Side-chain changes in a nanobody against a GIY-YIG domain-containing protein

The site on this GIY-YIG domain-containing protein from Pseudomonadota posed a problem of mixed chemistry. Its helices offered aromatic and aliphatic groups, while a neighbouring loop carried acidic side chains, so a binder had to cover nonpolar surface without stranding polar groups away from water. All structures and binding effects described here were computed, and none was measured.

Target sequence: MANEDRIIAVYMMANRKQGALYTGVTSHLVQRVWQHREGIFGGFTQKYGCKTLVWYELHDEISTAIAREKSLKSYRRKNKINLITERNPDWKDLWFEITG

Starting nanobody: QVQLQESGGGLVQAGGSLRLSCAASGNRRDLRLIGWYRQAPGKEREFVAAIYGSSNAWYADSVKGRFTISRDNAKNTVYLQMNSLKPEDTAVYYCASRGTEYWGQGTQVTVSS

Predicted structure:
Amino acid sequence: MANEDRIIAVYMMANRKQGALYTGVTSHLVQRVWQHREGIFGGFTQKYGCKTLVWYELHDEISTAIAREKSLKSYRRKNKINLITERNPDWKDLWFEITG
Amino acid sequence: QVQLQESGGGLVQAGGSLRLSCAASGNRRDLRLIGWYRQAPGKEREFVAAIYGSSNAWYADSVKGRFTISRDNAKNTVYLQMNSLKPEDTAVYYCASRGTEYWGQGTQVTVSS
């Protein structure tokens, strides 16, 4: 079942440059990031206003994405910041990249 | 550039149905995410429904089960089928692309009791 609207990814949301970070995994990246942006996903991101997609990593299968998410959740904050800054040094909102 | 034109609004009795259309033109990448929003007089614009790609659709809780968003890729048109309409659905309905980057001009929907 080829479905171009499935985007399997591990991702990180932030509330500001080098601010609060949320790590998640999803098989529908656009919808999930939209939920975070609207503040309706709940939990950490709703509480701390983490509405900016600052990092993501595409995967072919949800199982590899879940394993990667678990690994990333064990990272020290410094290492998560390094991942983000390496690809996205200005911490720009990647929303326009994933919706394009 | 992106151009979005809504149509299909009108006056309908409570319990009735309408189908709104959003005719879209522009760069294909700007049109992959299309959503519907609505604004009643004196209220903030609120989310109704969105579709990404061909089949990834999601809805505001207030319209789930009553409204269906769909896409005709051959015509670059997104539809909002609105069933079981209630007076509180009365609003100007807008389509938007890439979230809230590009907007149409709106179409009025009025649901009488």
């Amino acid at each position: 079942m080829a479905n171009e609207d499935r985007i399997i990814a591990v991702y990180m949301m932030a509330n500001r440059k080098q601010g609060a970070l949320y790590t998640g995994v999803t098989s529908h990246l656009v919808q999930r990031v939209w939920q975070h942006r609207e503040g309706i996903f709940g939990g950490f991101t709703q509480k701390y206003g983490c509405k900016t997609l600052v990092w993501y990593e595409l995967h072919d299968e949800i199982s590899t994405a879940i394993a990667r998410e678990k690994s990333l959740k064990s990272y020290r904050r410094k290492n998560k910041i390094n991942l983000i800054t390496e690809r996205n040094p200005d911490w720009k909102d990647l929303w326009f990249e994933i919706t394009g | 550039q992106v151009q979005l034109q809504e149509s299909g609004g009108g006056l309908v009795q409570a319990g009735g149905s309408l189908r709104l259309s959003c005719a879209a033109s522009g760069n294909r990448r700007d049109l992959r995410l299309i959503g519907w929003y609505r604004q009643a007089p004196g209220k903030e614009r609120e989310f109704v429904a969105a579709i990404y790609g061909s089949s990834n659709a999601w809805y505001a809780d207030s319209v789930k089960g009553r409204f269906t968003i769909s896409r005709d890729n051959a015509k670059n048109t997104v539809y909002l089928q609105m069933n079981s309409l209630k007076p509180e659905d009365t609003a100007v309905y807008y389509c938007a692309s890439r979230g809230t980057e590009y907007w149409g001009q709106g179409t009025q929907v009025t649901v009488s009791s």

Residues were numbered sequentially along each chain, without an antibody scheme. In the starting model, the binder's CDR2 lay against target Asp5, Ile7, Val30, Gln31 and Trp34, the last also covered by framework Phe47. CDR1 reached target Glu4, Trp95 and Gly100, and CDR3 met target Trp95, Phe96 and Thr99. Each step modified the working design, meaning the best so far, and was compared with it.

Step 1. Changing binder arginine 29 to aspartate left the ranking about the same. Both side chains rested against Gly100, the last residue of the target chain. Tolerance of a charge reversal suggested that this CDR1 contact depended little on electrostatics. The change was not kept.

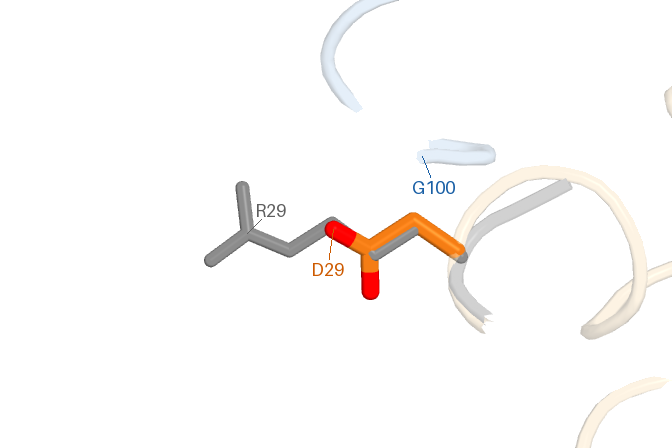
Arginine 29 to aspartate beside target Gly100, with the old side chain gray, the new one orange and the target blue. Here and below, any dashes link polar atoms that lie close in one sampled model; the discussion ignores those that don't recur across predictions.

Step 2. With binder arginine 98 changed to serine, the design ranked about level. In CDR3, arginine had lain against target Phe96 and hydrogen-bonded to its backbone and to Thr99, while its own backbone bonded to target Trp95. Serine only grazed these residues. A new contact between binder Arg32 and target Gly100 may have offset the loss. Arginine stayed.

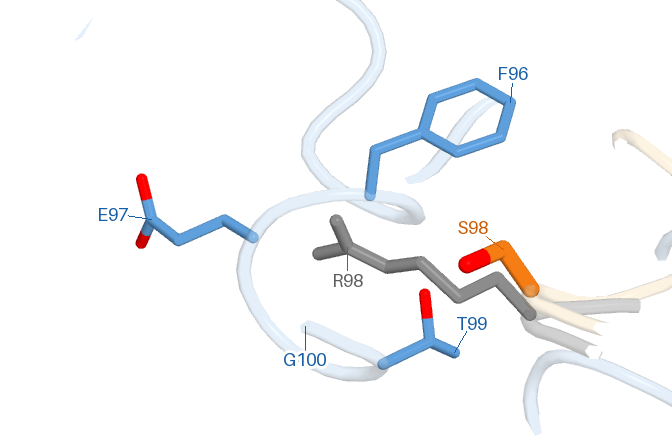
Arginine 98 to serine, with target Phe96, Glu97, Thr99 and Gly100.

Step 3. Binder arginine 32 to tyrosine and glycine 99 to glutamate, made together, ranked far worse. Arg32 had hydrogen-bonded to the backbone of target Glu4, and Gly99 had lightly touched target Trp95. The variant could not be placed reliably on the target. Losing the arginine's bond or crowding the glycine's position could have been responsible, and both changes were discarded.

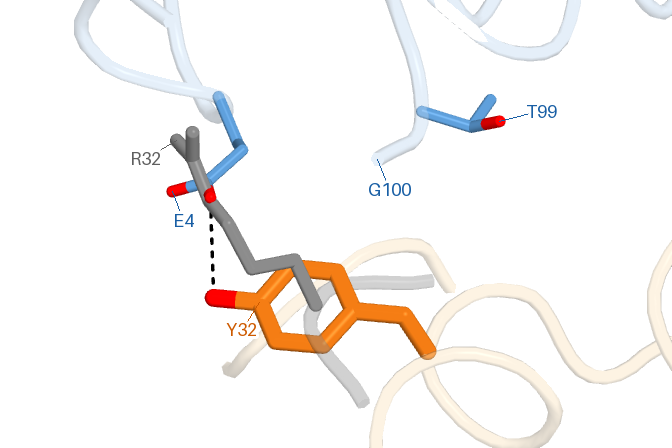
Arginine 32 to tyrosine, with target Glu4, Thr99 and Gly100.

Step 4. Changing binder tyrosine 52 to phenylalanine gave a design that ranked better. The CDR2 ring kept its contacts with target Ile7 and Val30 but no longer lay against Asp5, and binder Asn56 now reached target His28. A ring without a hydroxyl probably suited these aliphatic neighbours, since partly burying a polar group costs hydration. Phe52 entered the working design.

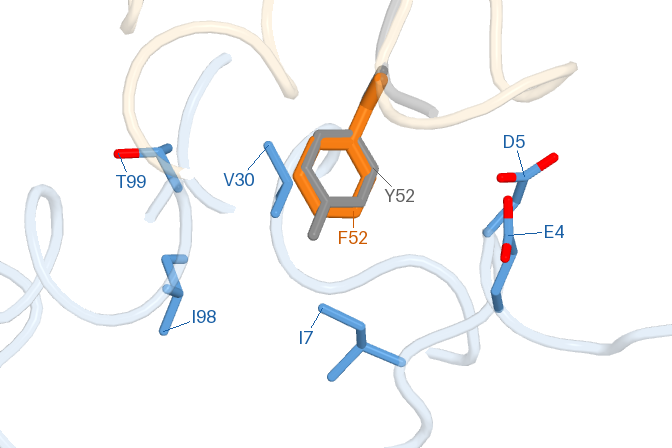
Tyrosine 52 to phenylalanine among target residues including Asp5, Ile7 and Val30.

Step 5. The design ranked far worse when binder phenylalanine 52 was changed to glutamine. Where the ring had covered target Ile7 and Val30, the variant yielded no dependable binding geometry. A flexible, polar amide was presumably a poor partner for this hydrocarbon patch, and phenylalanine was retained.

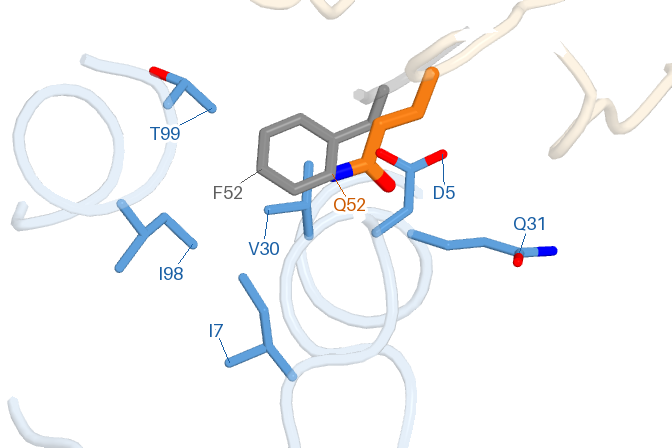
Phenylalanine 52 to glutamine among target residues including Ile7, Val30 and Gln31.

Step 6. Binder phenylalanine 52 to methionine also ranked far worse and was set aside. No trustworthy arrangement emerged to replace the ring's contacts with target Ile7 and Val30. Because methionine is nonpolar, hydrophobicity alone seemed insufficient. The flat, rigid ring shared by tyrosine and phenylalanine was the likelier requirement.

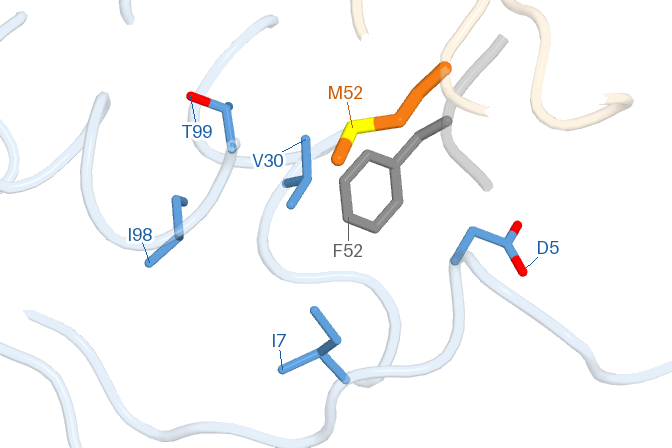
Phenylalanine 52 to methionine, with target Asp5, Ile7, Val30, Ile98 and Thr99.

Step 7. Changing binder serine 54 to glutamate made little difference to the rank. Serine had hydrogen-bonded to target Asp5 through both side chain and backbone, and glutamate kept only the backbone bond. Binder Ser55 also lost its side-chain bond to Asp5, and binder Asn56 its contact with target His28. The backbone interaction may therefore have mattered more than the hydroxyls. Serine remained.

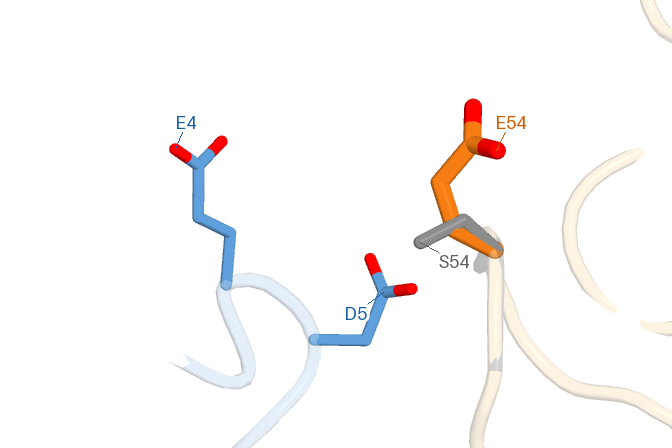
Serine 54 to glutamate beside target Glu4 and Asp5.

Step 8. After binder asparagine 56 was changed to lysine, the design ranked far worse. Lysine preserved the contact with target His28, reached Asp5 and hydrogen-bonded to Gln31. Elsewhere, binder Phe52 gained contact with target Asp5, while binder Leu33 parted from target Val30. That nonpolar loss may have contributed, but the contacts did not readily explain so large a drop. Lysine was rejected.

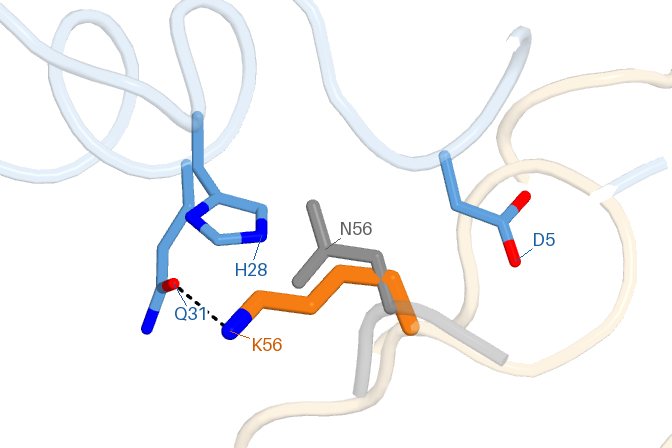
Asparagine 56 to lysine, with target Asp5, His28 and Gln31.

Step 9. Binder asparagine 56 to tyrosine ranked better and was carried forward. Asparagine had met only target His28, whereas tyrosine lay against His28 and Gln31 and hydrogen-bonded to the latter. Binder Tyr37 gained a hydrogen bond to target Trp34, and binder Phe52 and Arg98 settled against target Asp5 and Thr99, respectively. Since lysine had also bonded to Gln31, the broad, uncharged ring was the more plausible advantage.

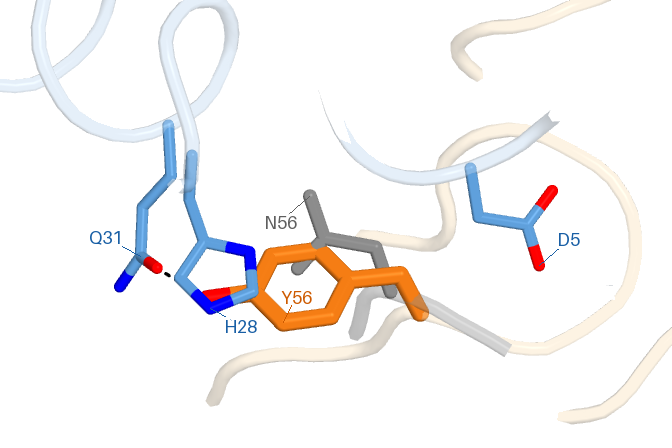
Asparagine 56 to tyrosine, with target Asp5, His28 and Gln31.

Step 10. Combining binder glycine 53 to aspartate with tyrosine 56 to phenylalanine produced a design that ranked worse. Glycine had skimmed target Asp5, and aspartate found no lasting partner. Phe56 touched target Asp5, His28 and Gln31 but lacked the hydroxyl that had bonded to Gln31. Binder Phe52 lost its contact with Asp5, binder Ser54 its backbone bond there, and binder Leu33 its contact with target Val30, although binder Arg32 gained packing against target Gly100. Repulsion from the acidic loop and the missing hydroxyl were both possible causes. Neither change was kept.

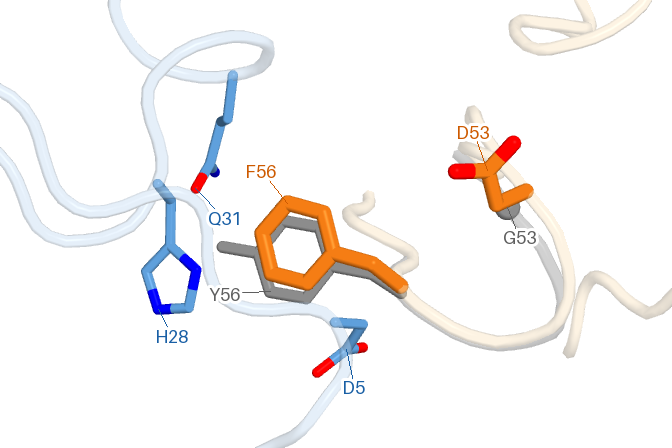
Tyrosine 56 to phenylalanine and glycine 53 to aspartate, with target Asp5, His28 and Gln31.

Step 11. The rank hardly moved on changing binder arginine 29 to serine. The small polar residue lay against target Gly100 as arginine had, supporting the inference that neither length nor charge mattered much here. The working design was unaltered.

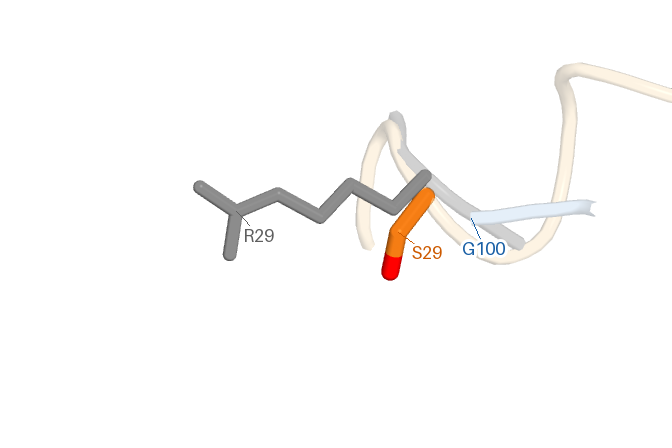
Arginine 29 to serine beside target Gly100.

Step 12. Binder serine 54 to tyrosine, together with glutamate 101 to tyrosine, ranked about the same. Tyr54 kept the backbone bond to target Asp5 but gave up the side-chain bond. Tyr101 extended glutamate's contact with target Phe96 to include Trp95. The changes were either individually minor or offset each other, and neither was adopted.

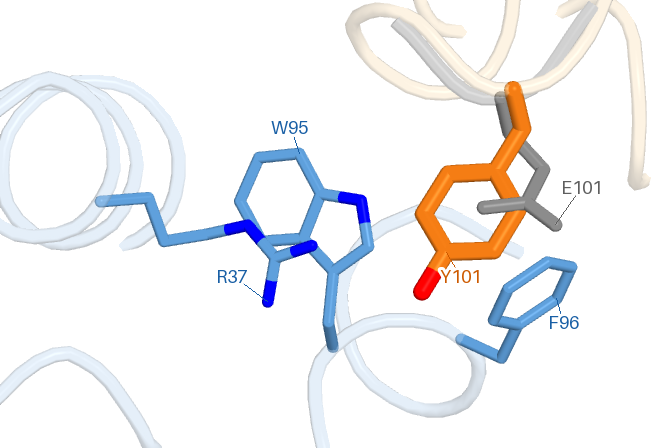
Glutamate 101 to tyrosine, with target Arg37, Trp95 and Phe96.

Step 13. A variant carrying binder arginine 29 to tyrosine and arginine 32 to histidine ranked far worse and was dropped. Tyr29 still met target Gly100. Arg32 had bridged the backbones of target Glu4 and Gly100, but the shorter histidine reached only Gly100. Binder Tyr56 gained a backbone bond to target Asp5 as binder Ser54 lost its side-chain bond there, and binder Leu33 and Arg98 lost packing against target Val30 and Thr99, respectively. Earlier tolerance at position 29 pointed toward the broken bridge, although no variant isolated it.

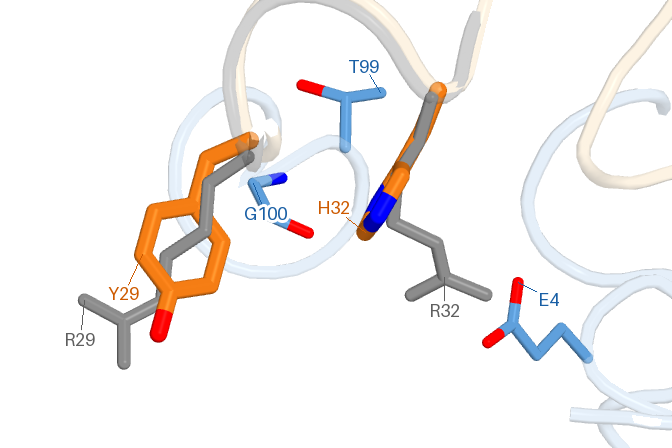
Arginine 32 to histidine and arginine 29 to tyrosine, with target Glu4, Thr99 and Gly100.

Step 14. Changing binder alanine 57 to serine left the rank essentially unchanged. Although flanked by interface residues in CDR2, neither side chain engaged the target consistently, so the added hydroxyl apparently had nothing to contribute. Alanine stayed.

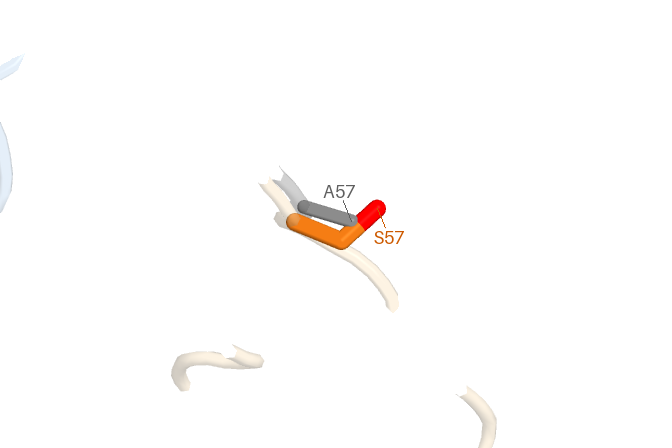
Alanine 57 to serine, with no target residue near enough to be drawn.

Step 15. With binder threonine 100 changed to proline and glutamate 101 to lysine, the design ranked better. Threonine had grazed target Glu38 and glutamate had rested on target Phe96, whereas both new residues only brushed Phe96. The backbone bond to target Trp95 passed from binder Arg98 to Gly99. Binder Phe52 and Arg98 gained contacts with target Arg6 and Gly100, respectively, while side-chain bonds from binder Tyr37 to target Trp34 and from Arg98 to target Thr99 disappeared. This suggested an indirect benefit from repositioning CDR3, which could not be assigned to either change alone. Both joined the working design.

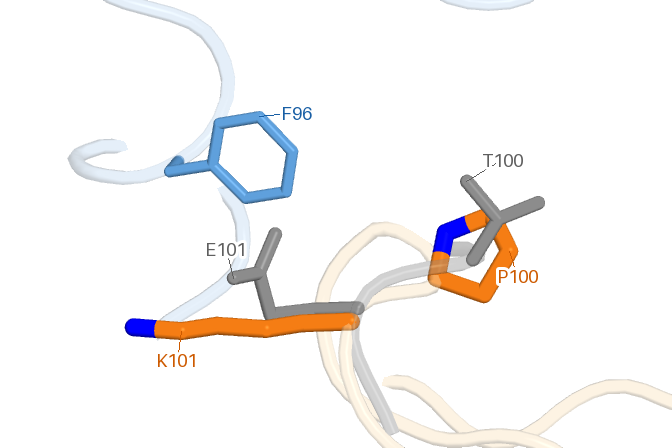
Glutamate 101 to lysine and threonine 100 to proline near target Phe96, with the old binder laid onto the new pose.

Step 16. Binder glycine 53 to glutamine ranked far worse. Glycine had made glancing contact with target Glu4 and Asp5, and the variant had no reliable placement. As may also have happened with aspartate, a side chain here could have crowded the acidic loop or strained the CDR2 turn. Glycine was retained.

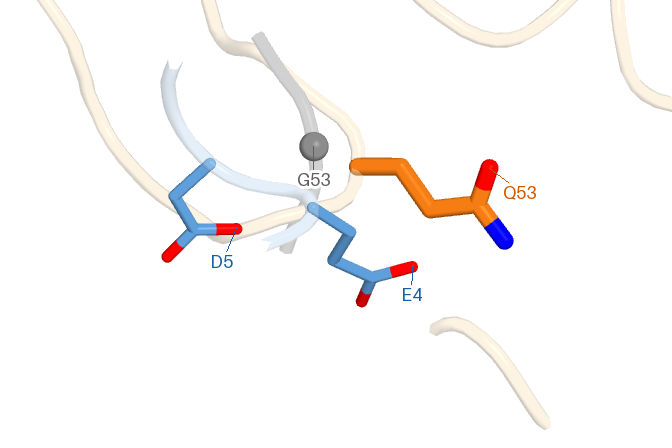
Glycine 53 to glutamine near target Glu4 and Asp5, with the variant laid onto the earlier design's pose.

Step 17. Changing binder glycine 99 to aspartate made the design rank far worse. The backbone bond to target Trp95 reverted to binder Arg98, and aspartate only skimmed target Phe96. Binder Arg32 lost its bond to the target Glu4 backbone, and binder Leu33 left target Val30 and Thr99. New bonds from binder Ser54 to Glu4 and from Arg98 to Thr99 apparently did not compensate for this wider disturbance. The change was discarded.

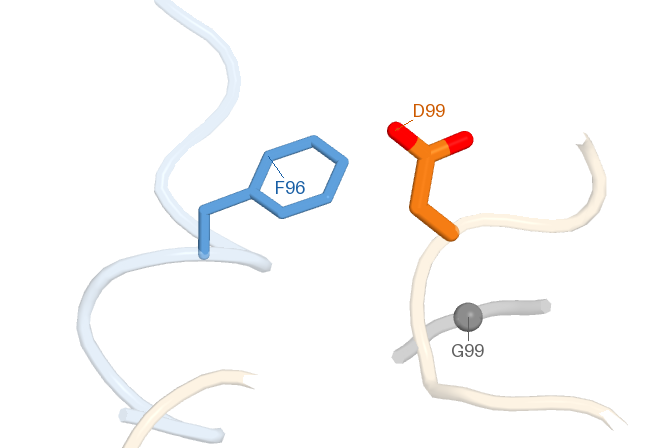
Glycine 99 to aspartate near target Phe96, with the old binder laid onto the new pose.

Step 18. Binder glycine 99 to tyrosine likewise ranked far worse and was not kept. The backbone bond to target Trp95 survived, but binder Arg32 again lost its bond to target Glu4, and binder Phe52 lost contact with target Arg6. With both acidic and aromatic replacements faring poorly, the position probably depended on glycine's small size or backbone freedom.

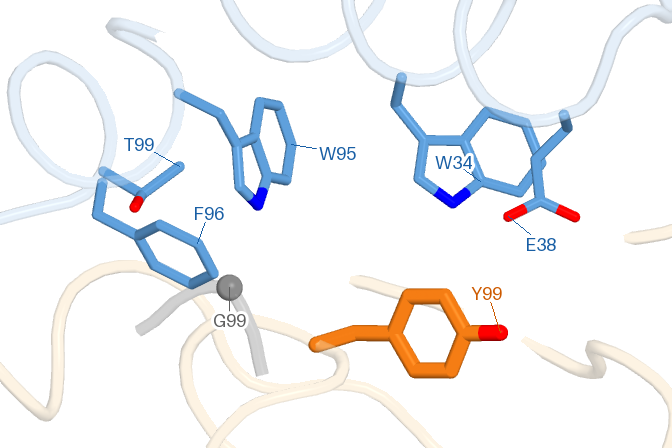
Glycine 99 to tyrosine, with target Trp34, Glu38, Trp95, Phe96 and Thr99.

The best design overall was that of step 15, combining tyrosine 52 to phenylalanine, asparagine 56 to tyrosine, threonine 100 to proline and glutamate 101 to lysine. It ranked far better than the start, and its interface was predicted with confidence.

Final nanobody: QVQLQESGGGLVQAGGSLRLSCAASGNRRDLRLIGWYRQAPGKEREFVAAIFGSSYAWYADSVKGRFTISRDNAKNTVYLQMNSLKPEDTAVYYCASRGPKYWGQGTQVTVSS

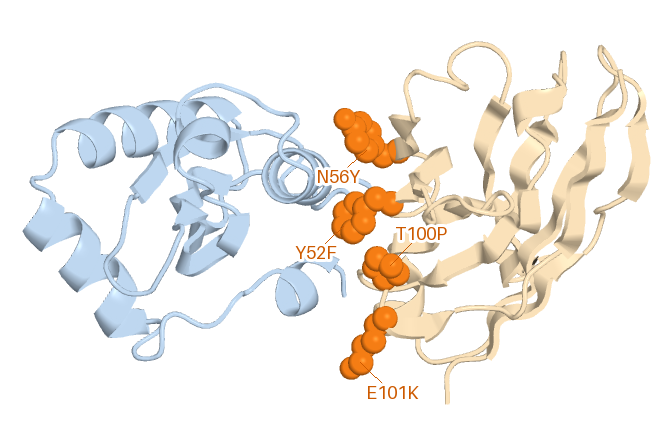
The whole final complex, with the target pale blue, the binder pale orange and side chains that differ from the start as orange spheres.

Against this target, the predictions favored an aromatic CDR2, with phenylalanine at binder position 52 over target Ile7 and Val30, and tyrosine at 56 against target His28 and Gln31. They also favored glycine at binder positions 53 and 99, and the binder's Pro100 and Lys101 as a pair. A long hydrogen-bond donor, arginine, appeared preferable at binder position 32, where it spanned the target Glu4 and Gly100 backbones, though it was never changed alone. Binder Phe47 and Trp58 covered target Trp34, and binder Leu33 met target Val30, Trp95 and Thr99, but alternatives to these went untested.

Binder positions 29, 54, 57 and 98 accepted some replacements without benefit. The predictions disfavored glutamine or methionine at 52, lysine at 56, and every side chain tried in place of glycine at 53 or 99. Additional contacts did not by themselves improve predicted binding, which seemed to depend more on well-fitted rings and on loops free to lie close to the target.